# An antibody Fv against a Halobacteriales DUF433 protein

One loop arginine stood out on the target, a DUF433 domain-containing protein from Halobacteriales, because every heavy-chain CDR of the starting antibody reached it. All structures and outcomes here came from computing and scoring models of the interface, and none was measured.

Target sequence: MTQIVSTEGTLGGEPRIDGRRIGVLHIAARVIDKGEHPEDVAADYELDLAAVHHALAYYYDHPDEMQEWREKKHQAAQRAHERQLDPEKFRQHA

Starting Fv: VH: QVQLQQSGPRLVRPSQTLSLTCAISGDSVSSEDDSWSWIRQSPSRGLEWLGRTYYFKRWQNDYAVSVKSRITVNPDTSRNQFTLQLNSVTPEDTALYYCARADDFVTSFSPSLFLYWGQGTLVTVSS VL: QSALTQPASVSGSPGQSITISCTGTSSDVRRLDYVNWYQQHPDKAPKVLLYEASKRLSGVSSRFSGSKSGNTASLTISGLQAEDQADYHCSSYANLYEVVFGGGTKLTVL

Backbone model:
Amino acid sequence: MTQIVSTEGTLGGEPRIDGRRIGVLHIAARVIDKGEHPEDVAADYELDLAAVHHALAYYYDHPDEMQEWREKKHQAAQRAHERQLDPEKFRQHA
Amino acid sequence: QVQLQQSGPRLVRPSQTLSLTCAISGDSVSSEDDSWSWIRQSPSRGLEWLGRTYYFKRWQNDYAVSVKSRITVNPDTSRNQFTLQLNSVTPEDTALYYCARADDFVTSFSPSLFLYWGQGTLVTVSS
Amino acid sequence: QSALTQPASVSGSPGQSITISCTGTSSDVRRLDYVNWYQQHPDKAPKVLLYEASKRLSGVSSRFSGSKSGNTASLTISGLQAEDQADYHCSSYANLYEVVFGGGTKLTVL
């Protein structure tokens, strides 16, 4: 049975398909946000269709957690970009 | 903060192996959040992604089909760096070579988003 | 051969808007929803402007916007400024795991 797991240090601890480096939010972005069919997403990731549906179930069961992860991902991109612009600016304690 | 520092020879003779090194500071090459790529740039072909290495349960690689038979990208965890080896070079391999880090946590889906780049190394392949 | 086609050059005057296209030319480039855009000034490494076709990092000027329609993604620069003179690259994936770049577009500000 496919499990959704979280591992500190793998995709920042983001909920993901057990055994794969594929997050719940990666699946949700394609199926829910972009409207792709779960069968096509499963084929592209080489996953069982059941694994895709387990990820979607997790997404719907944990809406607050999913929103927190979306914000974390966006903030990580922002910090990386800002550090490229002025590396010394980001040496300081946050 | 992550910085990528490149080193390696700038002149390589045809049929030899091009070898470059990318030293990483501010993060670990074995981070499971990231992947480590080599990208080259020439006037005739623009930017070309060559390949990457990353750690998930074991070290894994993906290589561009155009160079797959000649390329190896290796991590070096003891020195916190990764290397490019491109065998059997010809003058068509003359290019500006970059190493780059993709934060695979940031994107919702492939392709990699390269937020960090090395300084670039111009490699000339000639007799 | 690049799987993404960009015009080799575009030009505009300060204050104008310009658009740079990135057209998929192969079934191996899956979705233009995942196009990334990079800006590259001379002697510098590329830097990210947009990702996932239209997402802009907060430090990137709102004069840069992205869109897609059919098999073409577009980068639009409004209020053109001299410092916008640079090379612009789009990228996406080919197959599941290869990264491809467009041929690049040189923007000249007249």
């Amino acid at each position: 049975m496919t499990q959704i797991v979280s591992t500190e240090g793998t995709l920042g601890g983001e909920p993901r398909i057990d055994g794969r480096r594929i997050g719940v939010l990666h699946i949700a972005a394609r199926v829910i946000d972009k409207g792709e069919h779960p069968e096509d997403v499963a084929a592209d990731y080489e996953l069982d269709l059941a694994a895709v549906h387990h990820a979607l179930a997790y997404y719907y069961d944990h809406p607050d957690e999913m929103q927190e992860w979306r914000e974390k991902k966006h903030q990580a991109a922002q910090r990386a970009h800002e550090r490229q612009l002025d590396p010394e600016k980001f040496r300081q304690h946050a | 903060q992550v910085q990528l520092q490149q080193s390696g020879p700038r002149l390589v003779r045809p049929s030899q192996t091009l070898s470059l090194t990318c030293a990483i500071s501010g993060d670990s090459v074995s981070s499971e959040d990231d992947s480590w790529s080599w990208i080259r740039q020439s006037p005739s072909r623009g930017l070309e992604w060559l390949g990457r290495t990353y750690y998930f349960k074991r070290w894994q690689n993906d290589y561009a089909v155009s160079v797959k038979s000649r390329i190896t990208v290796n991590p070096d965890t003891s020195r916190n760096q990764f290397t490019l080896q491109l065998n059997s070079v010809t003058p068509e391999d003359t290019a500006l070579y970059y190493c780059a880090r993709a934060d695979d946590f940031v994107t919702s889906f492939s392709p990699s988003l390269f937020l960090y780049w090395g300084q670039g190394t111009l490699v000339t392949v000639s007799s | 051969q690049s799987a993404l086609t960009q015009p080799a050059s575009v030009s505009g005057s300060p204050g104008q808007s310009i658009t740079i296209s990135c057209t998929g030319t192969s079934s191996d480039v899956r979705r233009l929803d995942y196009v990334n855009w990079y800006q590259q000034h001379p002697d510098k490494a590329p830097k990210v402007l947009l990702y996932e076709a239209s997402k802009r990092l907060s430090g990137v000027s709102s004069r840069f916007s992205g869109s897609k329609s059919g098999n073409t993604a577009s980068l639009t620069i409004s209020g053109l400024q001299a410092e916008d003179q640079a090379d612009y690259h789009c990228s996406s994936y080919a197959n599941l795991y290869e990264v491809v770049f467009g041929g690049g577009t040189k923007l000249t500000v007249l």

The prefixes H: and L: mark the binder's heavy and light chains, and unprefixed residues belong to the target. Numbering runs sequentially along each chain, without an antibody scheme.

That arginine, R21, formed a salt bridge with H:D104 and lay against H:Y54 and H:F56. CDR-H3 and CDR-L2 met the helical stretch from W69 to Q84, while CDR-L1 faced K34, E36 and D44. Each mutant was compared with the parent, meaning the best design up to that point.

## CDR-H3 and the light-chain loops

H:P111F, in CDR-H3, scored above the parent and was kept. The proline had made no consistent contact, and the phenylalanine only grazed R21. Nearby, H:S108 settled against H26. Since the ring touched so little, the benefit may have come from a change in loop shape.

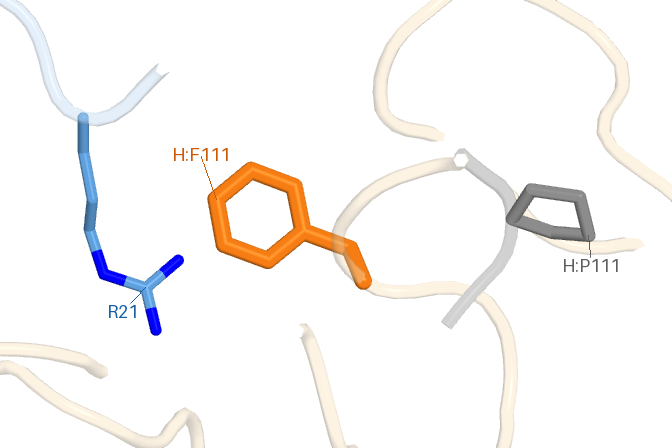
H:P111F near R21, with the old binder laid onto the new pose, the old side chain gray, the new one orange and the target blue. Only one of the repeated predictions is pictured each time, with dashes for its possible hydrogen bonds; the discussion ignores those that don't recur across predictions.

Pairing L:E52D in CDR-L2 with L:Y97G in CDR-L3 gave a mutant that scored below the parent. The glutamate's backbone hydrogen bond with K34 faded to a marginal contact with the shorter aspartate. Neither residue at L:97 engaged the target steadily, though glycine could have loosened that loop. Both mutations were dropped.

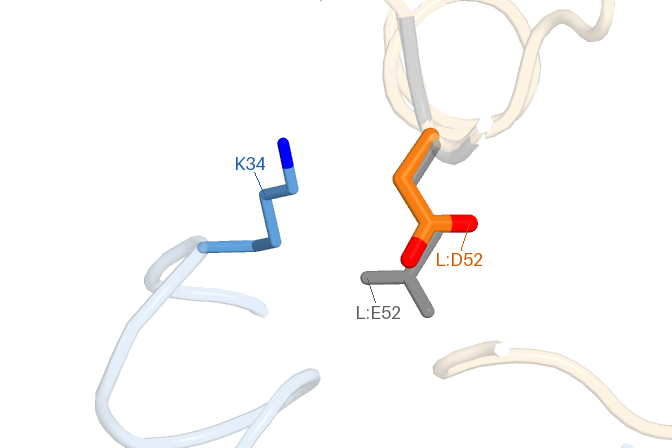
L:E52D beside the target's K34.

## Around the R21 loop

H:F56N in CDR-H2, together with L:L96Y in CDR-L3, scored far below the parent. The phenylalanine had covered T10, G19, R20 and R21, whereas asparagine merely brushed T10 and R16. At L:96, contact shifted from D44 and Y45 to R20, Y45 and E46. Uncovering the R21 loop was a plausible cost, but the tyrosine could also have contributed.

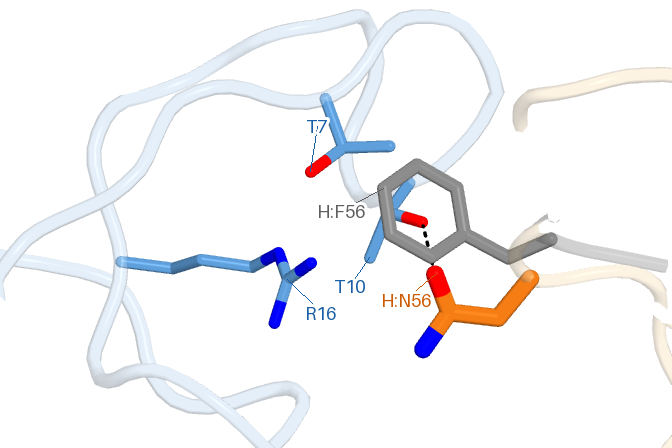
H:F56N with T7, T10 and R16, the old binder superimposed on the new pose.

The CDR-H3 mutant H:D104M also scored far below the parent. Aspartate had supplied the salt bridge to R21 and a backbone hydrogen bond with H26. Neutral methionine cannot pair with arginine's charge, which suggested a cause, but the mutant could not be placed reliably enough to read its contacts.

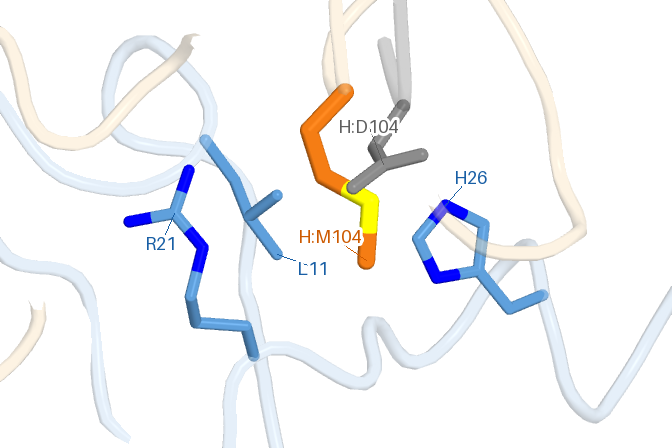
H:D104M with the target's L11, R21 and H26.

H:F56E scored about level with the parent and was not adopted. Glutamate gave up the ring's contacts with T10 and G19 but stayed against R20 and R21, forming a salt bridge to the former and a hydrogen bond to the latter's backbone. Polar bonds to this basic loop apparently made up for the lost aromatic surface.

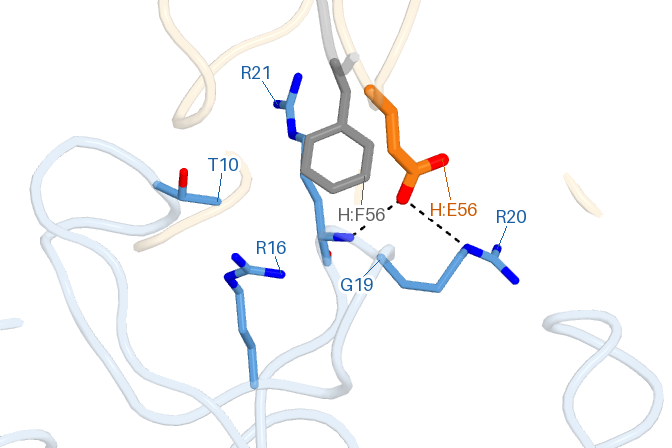
H:F56E among T10, R16, G19, R20 and R21.

## The helical faces at H26 and H81

Combining H:S108L in CDR-H3 with L:L57N in CDR-L2 put the score far below the parent's. The serine had rested on H26, while its leucine replacement met A29 and made a backbone hydrogen bond with Y45. L:L57 had lain across A77 and H81, but asparagine retained only H81, now with a hydrogen bond. This pair alone could not show which change mattered.

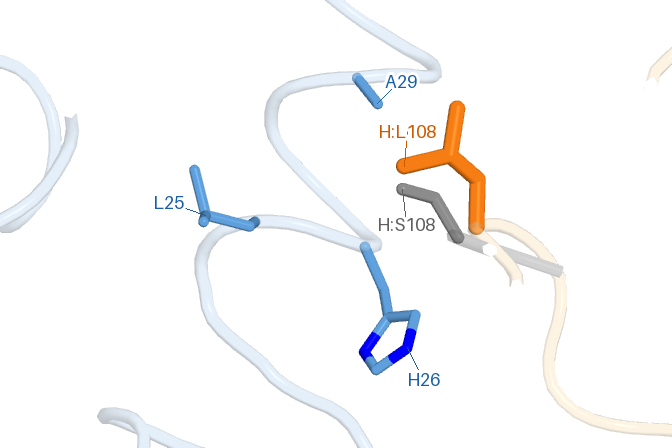
H:S108L next to L25, H26 and A29.

On its own, L:L57N scored far below the parent too. It again hydrogen-bonded to H81 and lost A77, and neighboring L:S58 and L:G59 lost contacts with the same helix. A polar amide seemed a poor substitute for leucine over an alanine methyl group. This mutation was enough to account for the preceding drop, leaving the effect of H:S108L unknown.

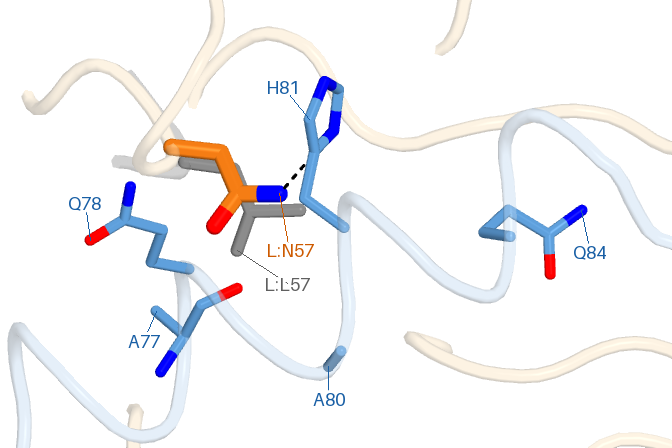
L:L57N with A77, Q78, A80, H81 and Q84.

The mutant carrying H:L115F in CDR-H3 and L:Y97R in CDR-L3 scored above the parent and replaced it. Where leucine had reached only A80, phenylalanine spread over A77, A80, H81 and Q84. The arginine formed a salt bridge with E46 from a previously unengaged position. Broader helix coverage and charge pairing were both plausible gains, and their shares were not separated.

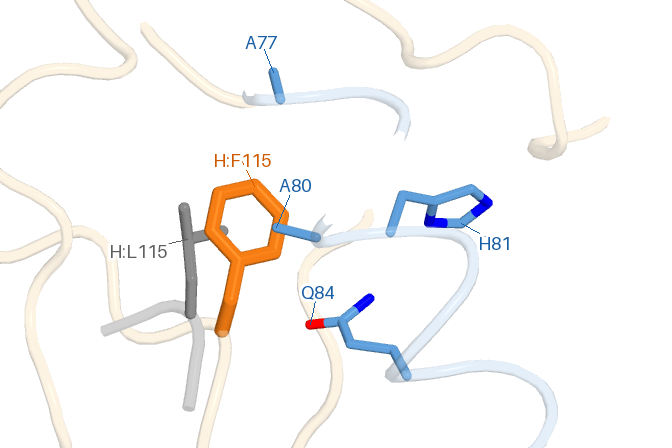
H:L115F against A77, A80, H81 and Q84.

With L:L57Y, the score fell below that of the new parent. Tyrosine kept the leucine's contacts, by now A77, Q78 and H81, and added H74, but L:S58 lost a hydrogen bond to Q78. The larger ring may have disturbed the seating of CDR-L2.

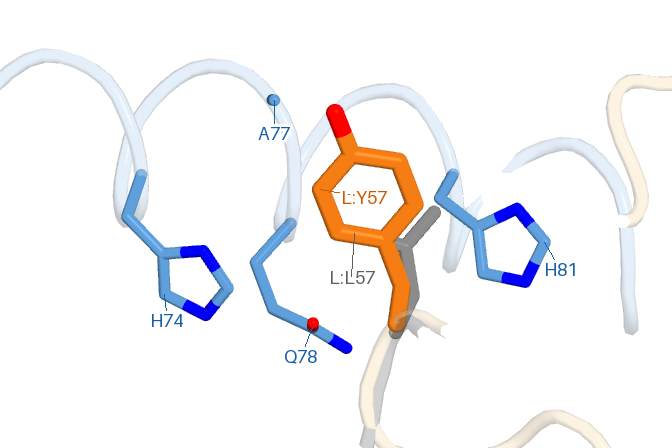
L:L57Y alongside H74, A77, Q78 and H81.

## Along CDR-H3

H:V106Y scored far below the parent. Valine had sat against A76 and A77, and tyrosine kept both while extending to A80. The contacts did not explain so large a loss, although a bulky ring may fit poorly where a compact side chain meets alanines at close range.

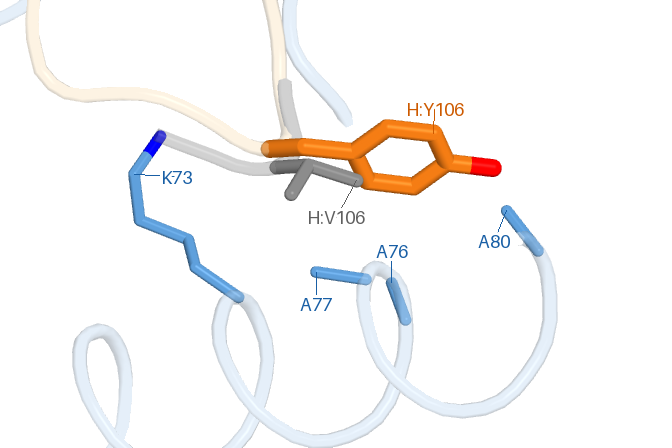
H:V106Y near K73, A76, A77 and A80.

The double mutant H:F111R with H:F115V likewise came in far below the parent. Neither residue at H:111 held a consistent target contact in this comparison. Valine at H:115 retained A80 and Q84 but no longer reached A77 or H81. That fitted a preference for a large side chain there, though the new charge at H:111 might also have hurt.

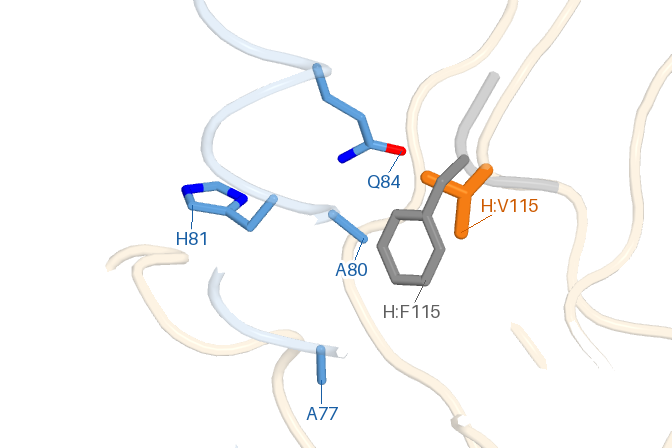
H:F115V facing A77, A80, H81 and Q84.

H:F105Y and H:F114P, made together, scored below the parent. H:F105 had nestled among L11, G12, E14, W69, K72, K73 and A76. Tyrosine kept the backbone hydrogen bond with K73 but lost E14 and K72, and proline at H:114 removed a faint contact with Q84. Either the added hydroxyl or the constrained backbone could have been responsible.

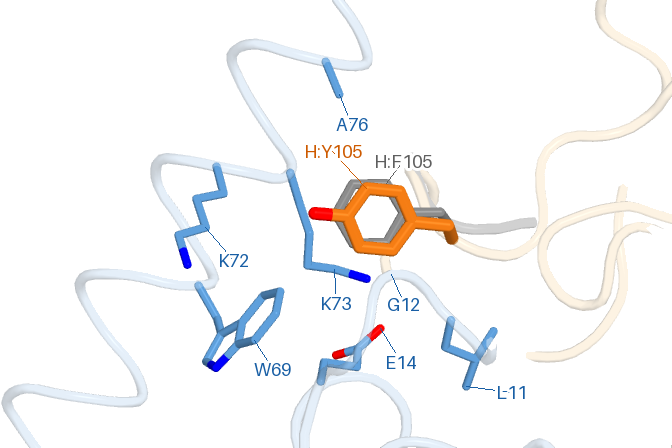
H:F105Y amid L11, G12, E14, W69, K72, K73 and A76.

H:S108P left the score essentially unchanged, so serine stayed. It had only skimmed L25, H26 and A29, while proline pressed against H26, A29 and R30. Closer contact at this position brought no predicted advantage.

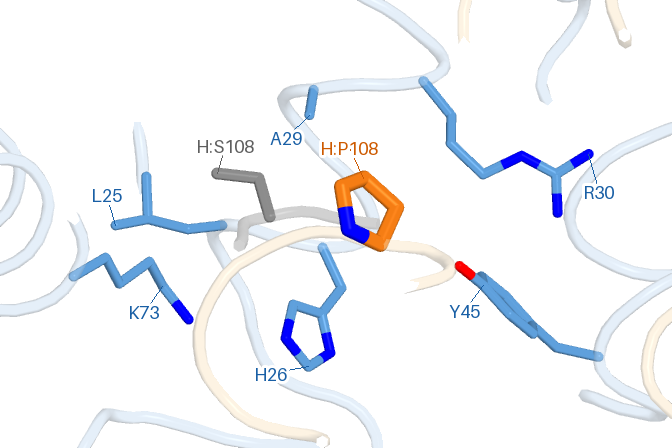
H:S108P with L25, H26, A29, R30, Y45 and K73.

H:S112F scored above the parent and was carried forward. Neither serine nor phenylalanine touched the target consistently, but adjacent H:F111 now leaned on H26, while L:S58 lost a hydrogen bond to Q78. The gain was presumably indirect, perhaps through the new ring supporting the conformation of CDR-H3.

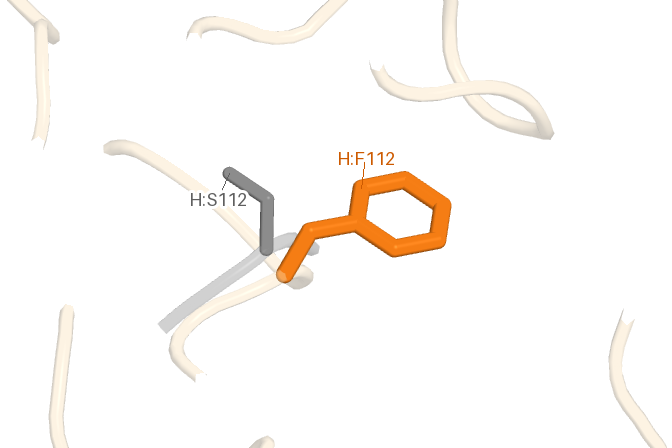
H:S112F, with no target residue near enough to draw.

For H:D104Y, the score was far below the parent's. Tyrosine lay against L11 and R21 and made a backbone hydrogen bond with H26, but the salt bridge was gone, as was the contact between H:F111 and H26. Taken with the methionine result, this suggested that nonpolar bulk could not replace a small acidic side chain beside R21.

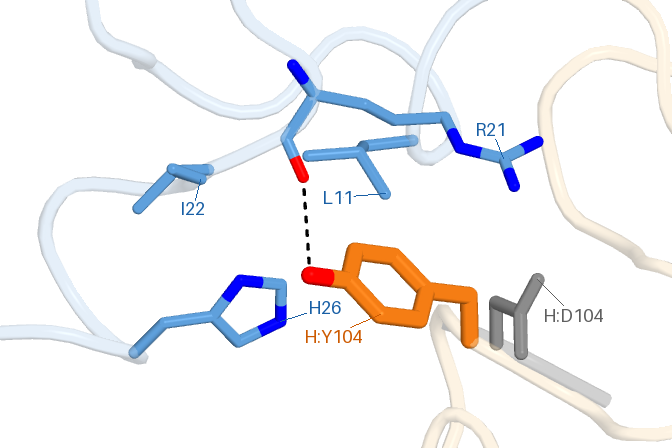
H:D104Y beside L11, R21, I22 and H26.

## Across the heavy-chain footprint

H:K57M in CDR-H2 plus H:Y116F in CDR-H3 scored above the parent, and both were retained. Methionine touched G19 as lysine had, but carried no positive charge near the target's arginine-rich loop. Phenylalanine lay against A80 and R83, which tyrosine had scarcely reached. Reduced repulsion, closer packing or both may have helped.

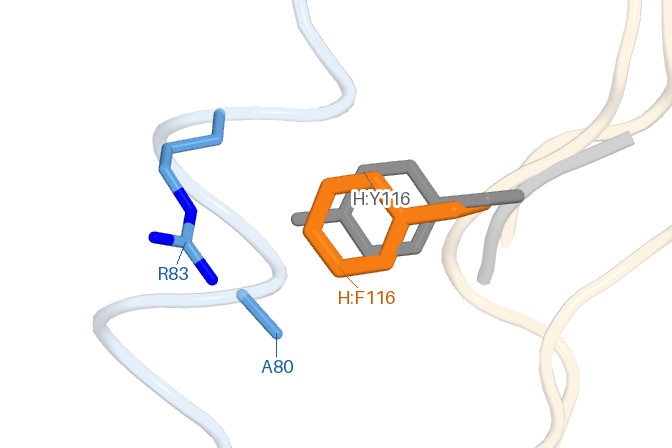
H:Y116F next to A80 and R83.

In CDR-H1, H:D33F scored far below the parent. Aspartate had hydrogen-bonded to the backbone of L11 and G12 while resting against L11. Phenylalanine preserved only the packing. Its ring cannot stand in for a carboxylate at exposed backbone amides, which probably explained the loss.

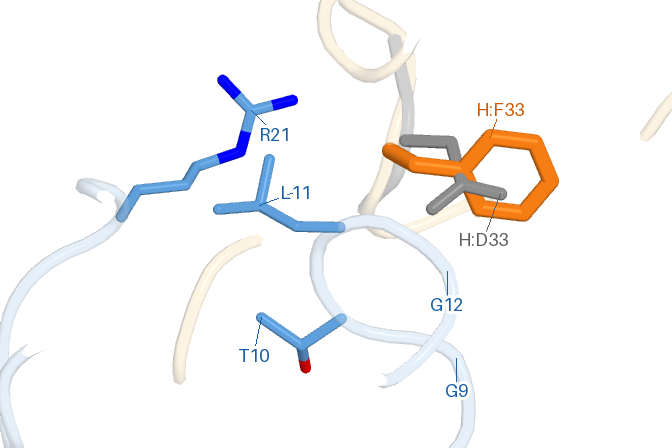
H:D33F with G9, T10, L11, G12 and R21.

The CDR-H3 mutation H:F109I scored on a par with the parent and was not kept. The ring's contacts with A29 and K34 gave way to a backbone hydrogen bond with Y45, suggesting that an aromatic side chain was not essential here.

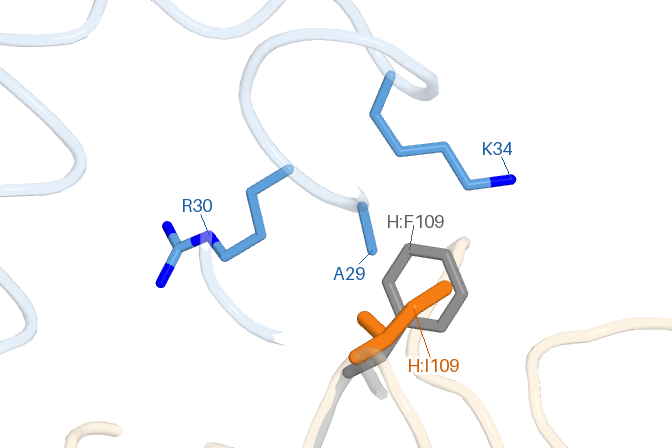
H:F109I near A29, R30 and K34.

## The whole interface

The best design carried H:K57M, H:P111F, H:S112F, H:L115F, H:Y116F and L:Y97R. It scored far above the starting Fv, and its interface was predicted with confidence.

Final Fv: VH: QVQLQQSGPRLVRPSQTLSLTCAISGDSVSSEDDSWSWIRQSPSRGLEWLGRTYYFMRWQNDYAVSVKSRITVNPDTSRNQFTLQLNSVTPEDTALYYCARADDFVTSFSFFLFFFWGQGTLVTVSS VL: QSALTQPASVSGSPGQSITISCTGTSSDVRRLDYVNWYQQHPDKAPKVLLYEASKRLSGVSSRFSGSKSGNTASLTISGLQAEDQADYHCSSYANLREVVFGGGTKLTVL

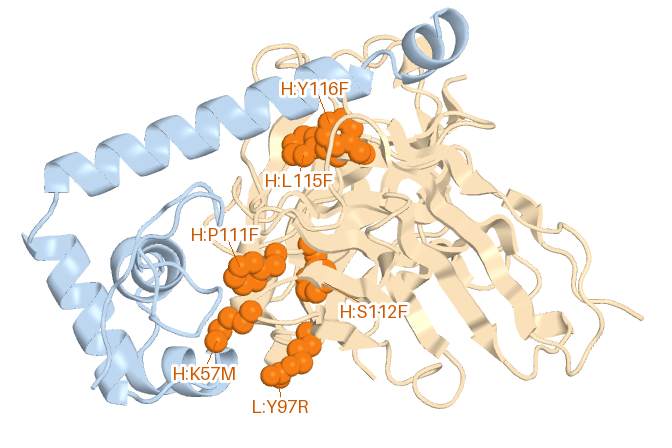
The final complex, with the target pale blue, the binder pale orange and side chains that differ from the start shown as orange spheres.

At the target's loops, the predictions favored small acidic side chains: H:D104 to pair with R21, and H:D33 to hold the backbone of L11 and G12. H:56 accepted either phenylalanine or glutamate. H:F105 spanned the gap between loop and helix, though it was never varied alone.

Along the helix from A76 to Q84, they favored nonpolar side chains of fitting size, with compact valine at H:106 and leucine at L:57. Phenylalanines at H:115 and H:116, arginine at L:97 opposite E46 and neutral methionine at H:57 were supported only as members of pairs. Phenylalanines at H:111 and H:112 each helped despite little or no direct contact, possibly by shaping CDR-H3, while H:108 tolerated proline and H:109 isoleucine.

For predicted binding, the changes to avoid were trading either key aspartate for an uncharged, bulky residue, putting tyrosine at H:106, and making L:57 polar or larger. Touching more of this target was not enough when the side chain's charge or size did not suit the site.